Researcher: This site on an AsnC family transcriptional regulator mixes charged side chains, amides and tyrosines. How can a helical minibinder cover the rings while satisfying so many polar groups?

Target sequence: MKLSTKTRYGIRALLDIAQHDHEGLVLLRDIAKRQEISRNYLEQILISLKAAGLVRSERGNRGGFILAKPPSEIRLDQAVQVLEGKMALVECVNDPEVCPRTSFCPTHELWGEVTAAMSQVLKSKTLQDLLEMQKQKGHPRSDMYYI

Starting binder: GGGRVSDADIKELKELFDELVKHVFKSPLVSKESKKLLDKIADAIEHAKEGEISKREMRRILYRMLDKLERKYPDDPKVRAAVNALRRKLDRMQ

The predicted pose of the binder on its target:
């Protein structure tokens, strides 16, 4: 199982906005450039995040966004749920009826436990936690720290 | 199998993808399935950029997703043009 590119892009976009919104609205084109995300695709991701109450936008020609609430109040399980949807390691955890073996399969119980553990980690973290982790890793000054 | 997709090819693919996204979302026929197909295209391009799948694998996925999108938008010349622009790019990448 891999997180979708949509989800990875959406979390990076939220983090980007959190880093820059103390300077006012964060422009769509600037997020797209910094994060190397197709502009129209990023716009659709941000519309989904706006609909979920995680970002706000202003009507205008520039397309700007800010966080709808402080980064400490944006839980990562909520953000991932908006972008990824149901998050289970295997489909039978999301929908027991897809597999006739669900009621007696010990691996089904195992995947449920792993799925719950992933969800719990995301519930325990906020966008502020990601900001702090990024500060601890330092800022690459332009491209100097690329491997 | 297959080589890695160059940075220049990734850039061009993302630009062509952006045009496809624009026209799909402007269409009144946009649906949850349309959005999922676009997400799969974004996945394939990003995985190829990261070296997780080969050029051949990425091309196979993209052709399949583009075929499905074209069938969902049979009467939309702008979507068809964007689909065909991506097909032509993929053809040149053999």
């Amino acid at each position: 199982m891999k997180l979708s590119t949509k989800t990875r892009y959406g979390i990076r976009a939220l983090l980007d906005i959190a880093q820059h919104d103390h300077e006012g609205l964060v422009l769509l084109r600037d997020i797209a450039k910094r994060q190397e995300i197709s502009r129209n695709y990023l716009e659709q991701i941000l519309i989904s995040l706006k609909a979920a109450g995680l970002v706000r936008s202003e009507r205008g020609n520039r397309g700007g966004f800010i966080l709808a609430k402080p980064p400490s109040e944006i839980r990562l399980d909520q953000a991932v749920q908006v972008l990824e949807g149901k998050m289970a390691l295997v489909e039978c955890v999301n929908d027991p009826e897809v597999c006739p073996r669900t009621s007696f399969c010990p691996t089904h119980e195992l995947w449920g436990e792993v799925t719950a553990a992933m969800s719990q980690v995301l519930k325990s973290k906020t966008l502020q936690d990601l900001l702090e982790m990024q500060k601890q890793k330092g800022h690459p000054r332009s491209d100097m720290y690329y491997i | 199998g297959g080589g890695r997709v160059s940075d220049a090819d990734i850039k061009e693919l993302k630009e062509l993808f952006d045009e496809l996204v624009k026209h799909v979302f402007k269409s009144p026929l946009v649906s949850k399935e349309s959005k999922k197909l676009l997400d799969k295209i974004a996945d394939a391009i990003e995985h190829a950029k990261e070296g997780e799948i080969s050029k051949r694998e990425m091309r196979r996925i993209l052709y399949r997703m583009l075929d499905k999108l074209e069938r969902k938008y049979p009467d939309d010349p702008k979507v068809r043009a964007a689909v065909n622009a991506l097909r032509r790019k993929l053809d040149r990448m053999q």

Modeller: That is the problem each swap faces. All structures and outcomes here are computed, not measured. Each variant is compared with the parent, the best design so far.

Researcher: Take F25H. The binder's Phe25, in helix 1, rests against target Gln44.

Modeller: It ranks about level, so the parent stays. His25 keeps the packing and hydrogen-bonds to Gln44, perhaps only repaying the cost of shedding water.

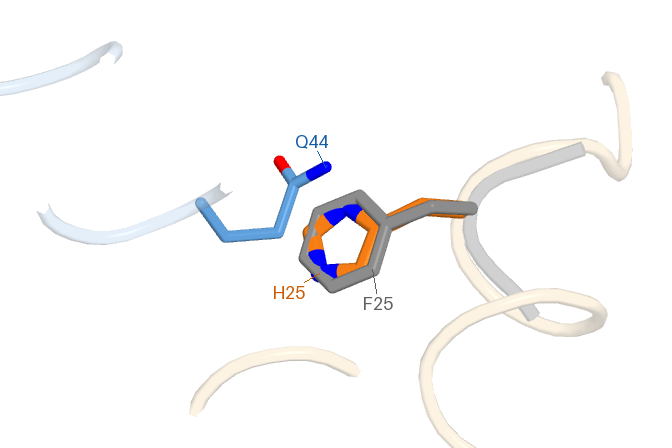
F25H beside target Gln44, with the old side chain gray, the new one orange and target residues blue. In every panel, a dashed line is a polar contact in that particular model; the description keeps to bonds found in a majority of the models.

Researcher: What about A42S with E52I? Ala42, in helix 2, touches target Tyr41, and Glu52, in a loop, pairs with target Lys2.

Modeller: The variant is inferior by the score. Ser42 adds a hydrogen bond to target Thr5, but Ile52 only grazes Lys2. The lost salt bridge may matter, though neither swap is isolated.

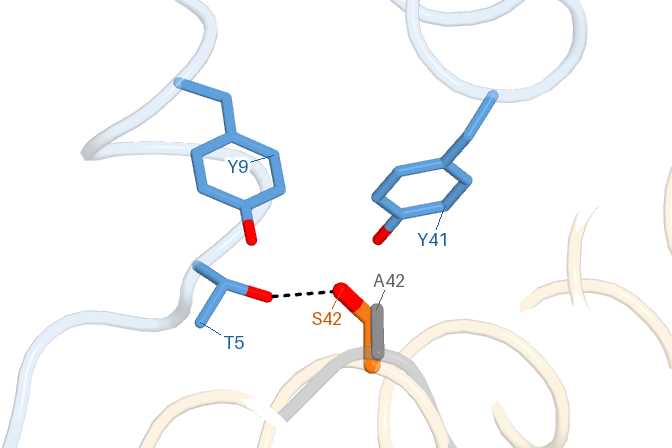
A42S with target Thr5, Tyr9 and Tyr41.

Researcher: E46D shortens a helix 2 glutamate that lies against target Thr5 and Tyr9, hydrogen-bonding to the latter.

Modeller: That ranks worse. Asp46 keeps those contacts and pairs with target Arg8, but the binder's Glu50 loses Arg8. The shorter acid may fit less comfortably.

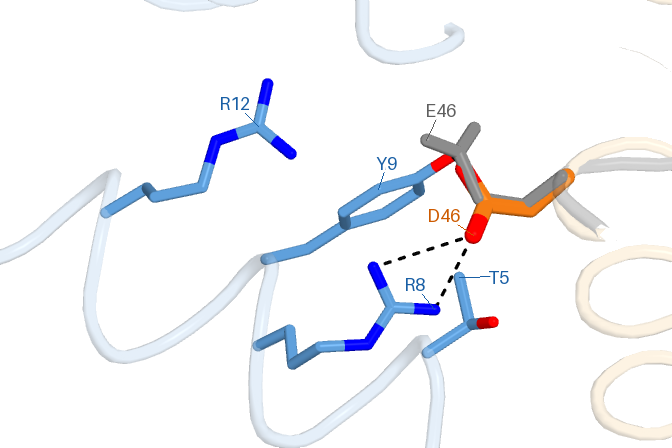
E46D with target Thr5, Arg8, Tyr9 and Arg12.

Researcher: And E50I, replacing that helix 2 partner of target Arg8?

Modeller: The score hardly changes, and the parent stands. Ile50 makes no lasting contact, but the binder's Glu46 picks up Arg8, which probably compensates.

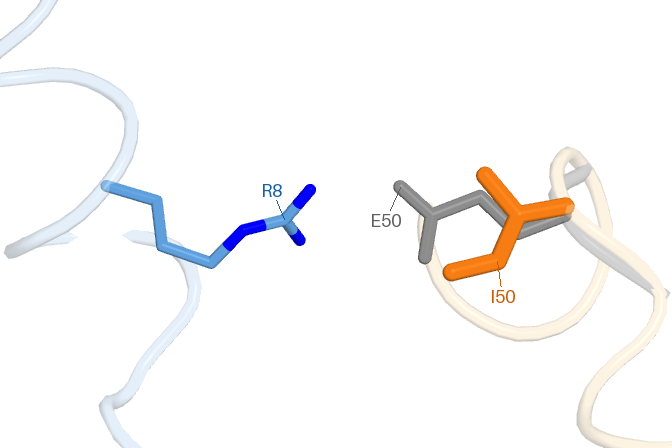
E50I near target Arg8.

Researcher: How do F25Y and H47D fare? Phe25 meets target Gln44, while His47, in helix 2, brushes target Lys2 and Thr5.

Modeller: This variant is more likely to bind, by the model, and becomes the parent. Tyr25 still covers Gln44, and Asp47 forms a salt bridge with Lys2. That pairing is a plausible cause, but the two swaps share the credit.

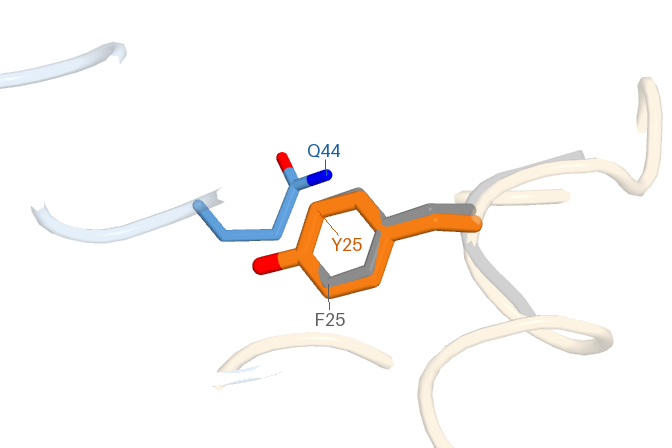
F25Y beside target Gln44.

Researcher: E46R reverses the charge lying against target Thr5 and Tyr9.

Modeller: It ranks far worse. Arg46 hydrogen-bonds to target Thr5 and the Leu3 backbone, but sits close to Arg8, where repulsion is likely. The binder's Lys49 also loses its salt bridge with target Glu36.

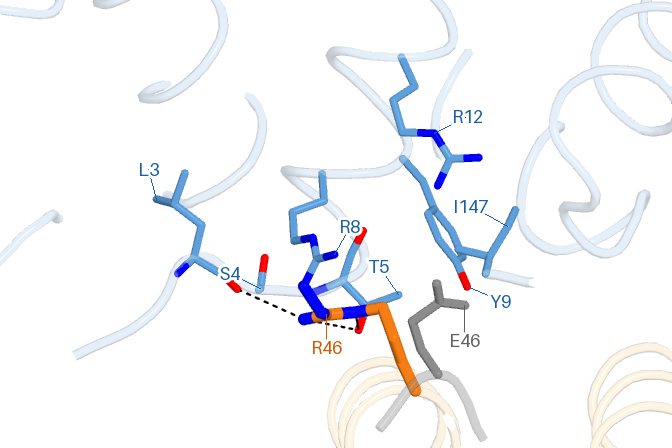
E46R among target residues including Leu3, Thr5, Arg8 and Tyr9.

Researcher: What does A42H do to the small side chain touching target Tyr41?

Modeller: By the model, the variant is less likely to bind. His42 reaches target Tyr9 as well and hydrogen-bonds to Thr5. The added contacts don't explain the loss, though a polar ring may sit poorly here.

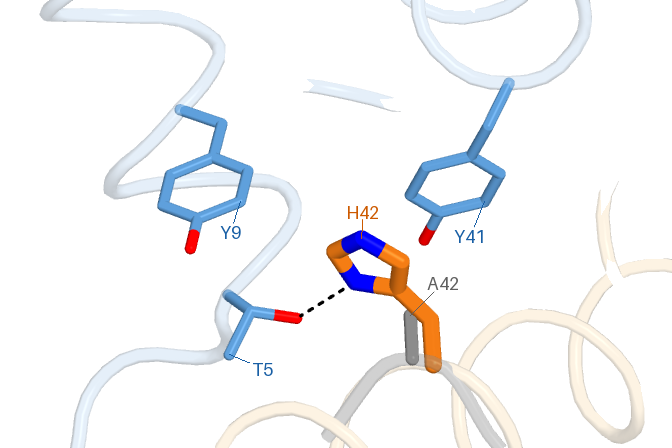
A42H with target Thr5, Tyr9 and Tyr41.

Researcher: Consider F17M with D47L. Phe17, in helix 1, leans on target Tyr41, and Asp47 pairs with target Lys2.

Modeller: The pair is far inferior by the score. Met17 still meets Tyr41, while Leu47 scarcely reaches Lys2. Losing the aromatic ring, the salt bridge or both could be responsible.

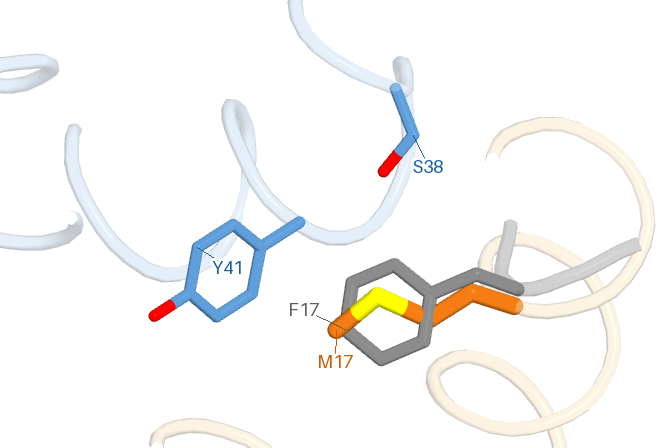
F17M with target Ser38 and Tyr41.

Researcher: And E46P, at the glutamate contacting target Thr5 and Tyr9?

Modeller: It ranks much worse, and the model cannot place the binder reliably. Proline removes the acid and lacks a backbone NH, so it probably disturbs helix 2.

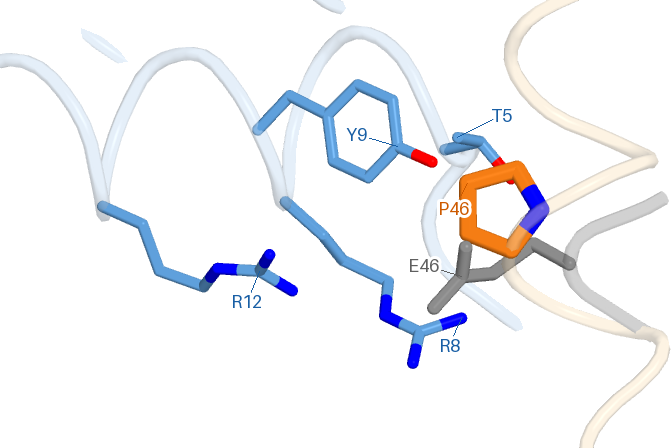
E46P laid onto the parent's pose, with target Thr5, Arg8, Tyr9 and Arg12.

Researcher: K22E flips the charge of a helix 1 lysine resting on target Asn40.

Modeller: The ranking is essentially unchanged, so the parent remains. Glu22 only skims Asn40, suggesting this contact contributes little.

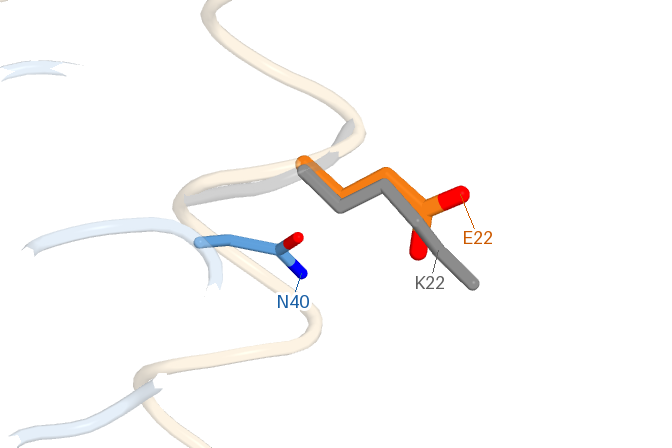
K22E beside target Asn40.

Researcher: What about D43N and K49Q, both in helix 2? Asp43 hydrogen-bonds to target Thr5's side chain and backbone, and Lys49 pairs with target Glu36.

Modeller: Together they rank worse. Asn43 keeps both bonds, but Gln49 loses Glu36. The binder's Glu46 and Glu50 gain salt bridges to target Arg8 and Lys2, respectively, apparently without making up for one or both lost charges.

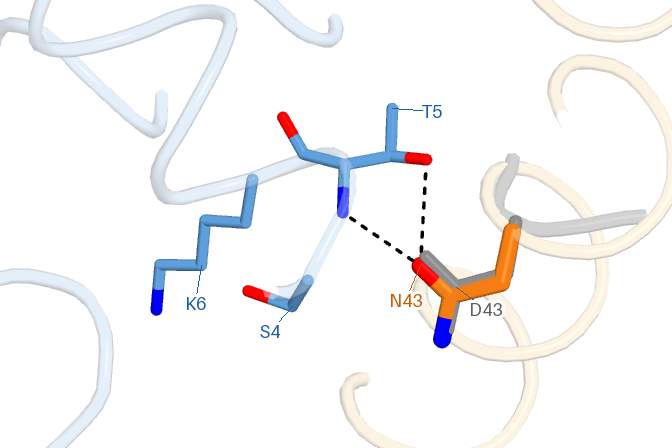
D43N with target Ser4, Thr5 and Lys6.

Researcher: Take V21Y with Y25Q. Val21, in helix 1, sits against target Asn40 and Tyr41, and Tyr25 against Gln44.

Modeller: This variant is far less likely to bind, by the model. Tyr21 extends to Gln44, and Gln25 hydrogen-bonds to it. Position 21 may be too tight for a ring, or position 25 may need one.

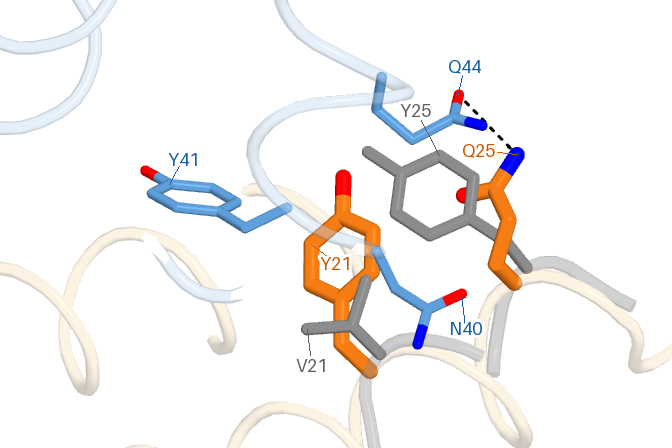
V21Y and Y25Q with target Asn40, Tyr41 and Gln44.

Researcher: D18Q changes a helix 1 aspartate that nestles against target Ser38, Arg39 and Asn40, hydrogen-bonding to Asn40's side chain and the Arg39 and Asn40 backbone.

Modeller: It is greatly inferior by the score, with no dependable binding pose. A short carboxylate suits the free backbone NH groups at the start of a target helix, and a longer, neutral amide probably cannot stand in.

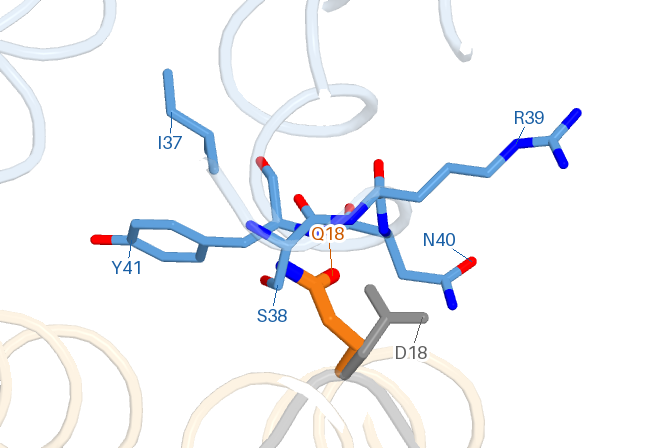
D18Q laid onto the parent's pose, with target Ser38, Arg39, Asn40 and Tyr41.

Researcher: And K14I with D18E? Lys14, in helix 1, hydrogen-bonds to target Glu36's backbone, and Asp18 holds target Ser38 through Asn40.

Modeller: They rank far worse. Ile14 instead meets the target's tail, Tyr145 through Ile147. Glu18 bonds to Ser38 and Asn40 but misses Arg39, and the binder's Lys49 loses Glu36. The acid's extra length may hurt, though K14I could too.

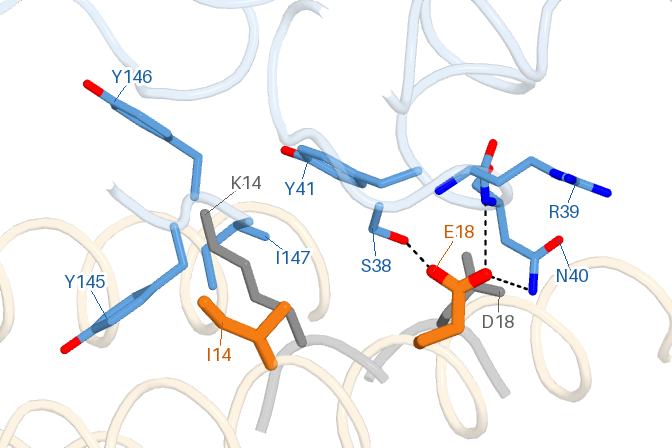
K14I and D18E with target Ser38 through Tyr41 and Tyr145 through Ile147.

Researcher: How does A42I fare, replacing the alanine against target Tyr41?

Modeller: It is superior by the score and becomes the parent. Ile42 packs against target Thr5, Tyr9 and Tyr41. It probably fills the space between them without burying a polar group, as histidine or serine would.

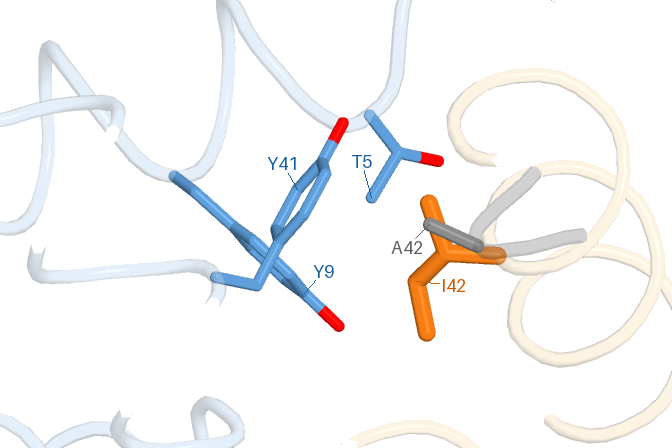
A42I with target Thr5, Tyr9 and Tyr41.

Researcher: What of F17M with D18G? Phe17 touches target Tyr41, and Asp18 hydrogen-bonds to target Ser38, Arg39 and Asn40.

Modeller: Binding becomes much less likely, by the model. Met17 loses steady contact, and Gly18 keeps only a backbone bond to Asn40. The binder's Lys14 gains a bond to target Tyr9, while Ile42 loses that ring. Removing the carboxylate probably hurts, but its share is uncertain.

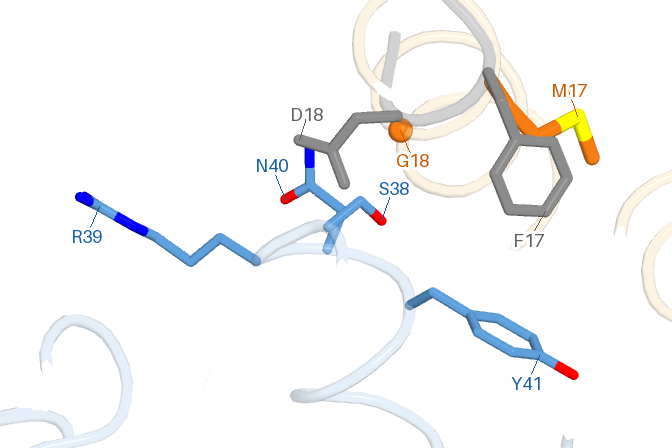
F17M and D18G with target Ser38, Arg39, Asn40 and Tyr41.

Researcher: Consider Y25H with E52D, where Tyr25 covers target Gln44 and Glu52 pairs with target Lys2.

Modeller: The variant ranks worse. His25 hydrogen-bonds to Gln44 and Asp52 keeps Lys2, but the binder's Lys14 and Lys49 both let go of target Glu36. Those distant losses may explain it, though their cause is unclear.

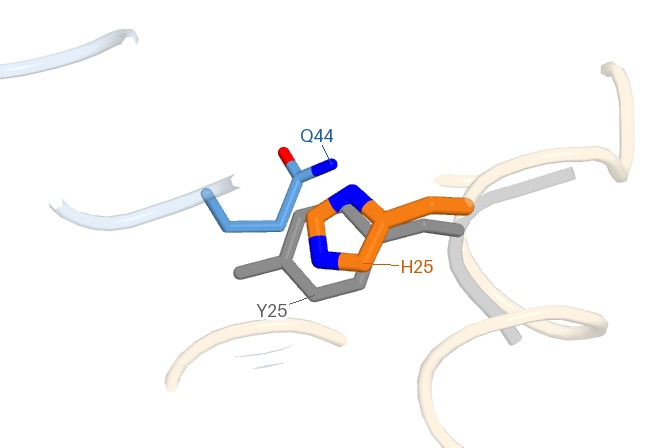
Y25H beside target Gln44.

Researcher: And V21F with Y25F? Val21 touches target Asn40 and Tyr41, and Tyr25 touches Gln44.

Modeller: That is inferior by the score. Phe21 keeps valine's partners and reaches Gln44, which Phe25 still covers. Crowding would fit both rings tried at position 21, but position 25 changes each time too.

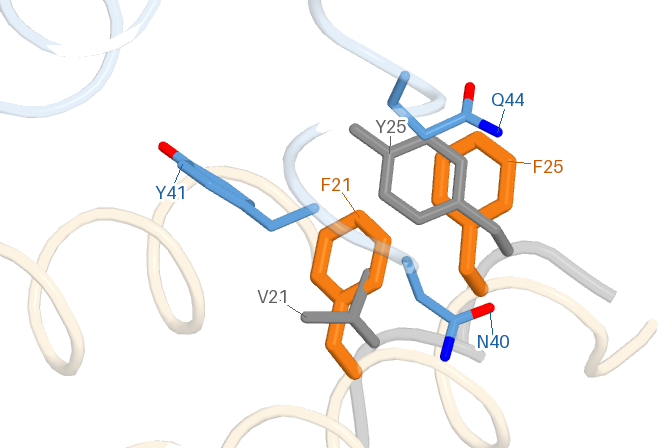
V21F and Y25F with target Asn40, Tyr41 and Gln44.

Researcher: Which design comes out best?

Modeller: The one carrying F25Y, H47D and A42I. It ranks far better than the start, with a confidently predicted interface.

Final binder: GGGRVSDADIKELKELFDELVKHVYKSPLVSKESKKLLDKIIDAIEDAKEGEISKREMRRILYRMLDKLERKYPDDPKVRAAVNALRRKLDRMQ

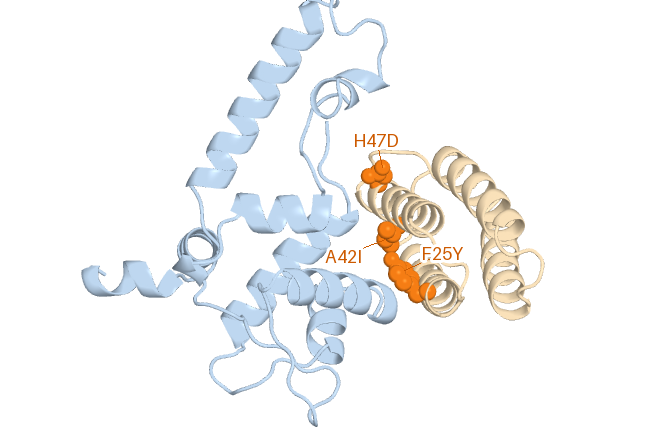
The final complex, with the target pale blue, the binder pale orange and side chains changed from the start as orange spheres.

Researcher: So what does this target want from a binder?

Modeller: The predictions favor two acids in particular: the binder's Asp18 against target Ser38 through Asn40, and Glu46 against Thr5 and Tyr9, near Arg8. Between them, they favor hydrophobic cover for target Tyr41, with Ile42 best supported and Phe17 and compact Val21 worth keeping. The binder's Tyr25 lies against target Gln44, while its Asp39 and Asp43 hydrogen-bond to Tyr41 and Thr5, respectively.

Around that core, the best design matches charges. Its Asp47, Glu50 and Glu52 face target Lys2, Glu50 also meets Arg8, and Lys14 and Lys49 hold Glu36. Binder positions 22 and 50 each tolerate the swap tried.

The predictions disfavor replacing Asp18 or Glu46, even with the other acid, and especially arginine or proline at 46. More tentatively, they disfavor polar side chains at 42, rings at 21 and giving up the salt bridges at 47, 49 and 52. An extra hydrogen bond alone is no reason to expect tighter binding.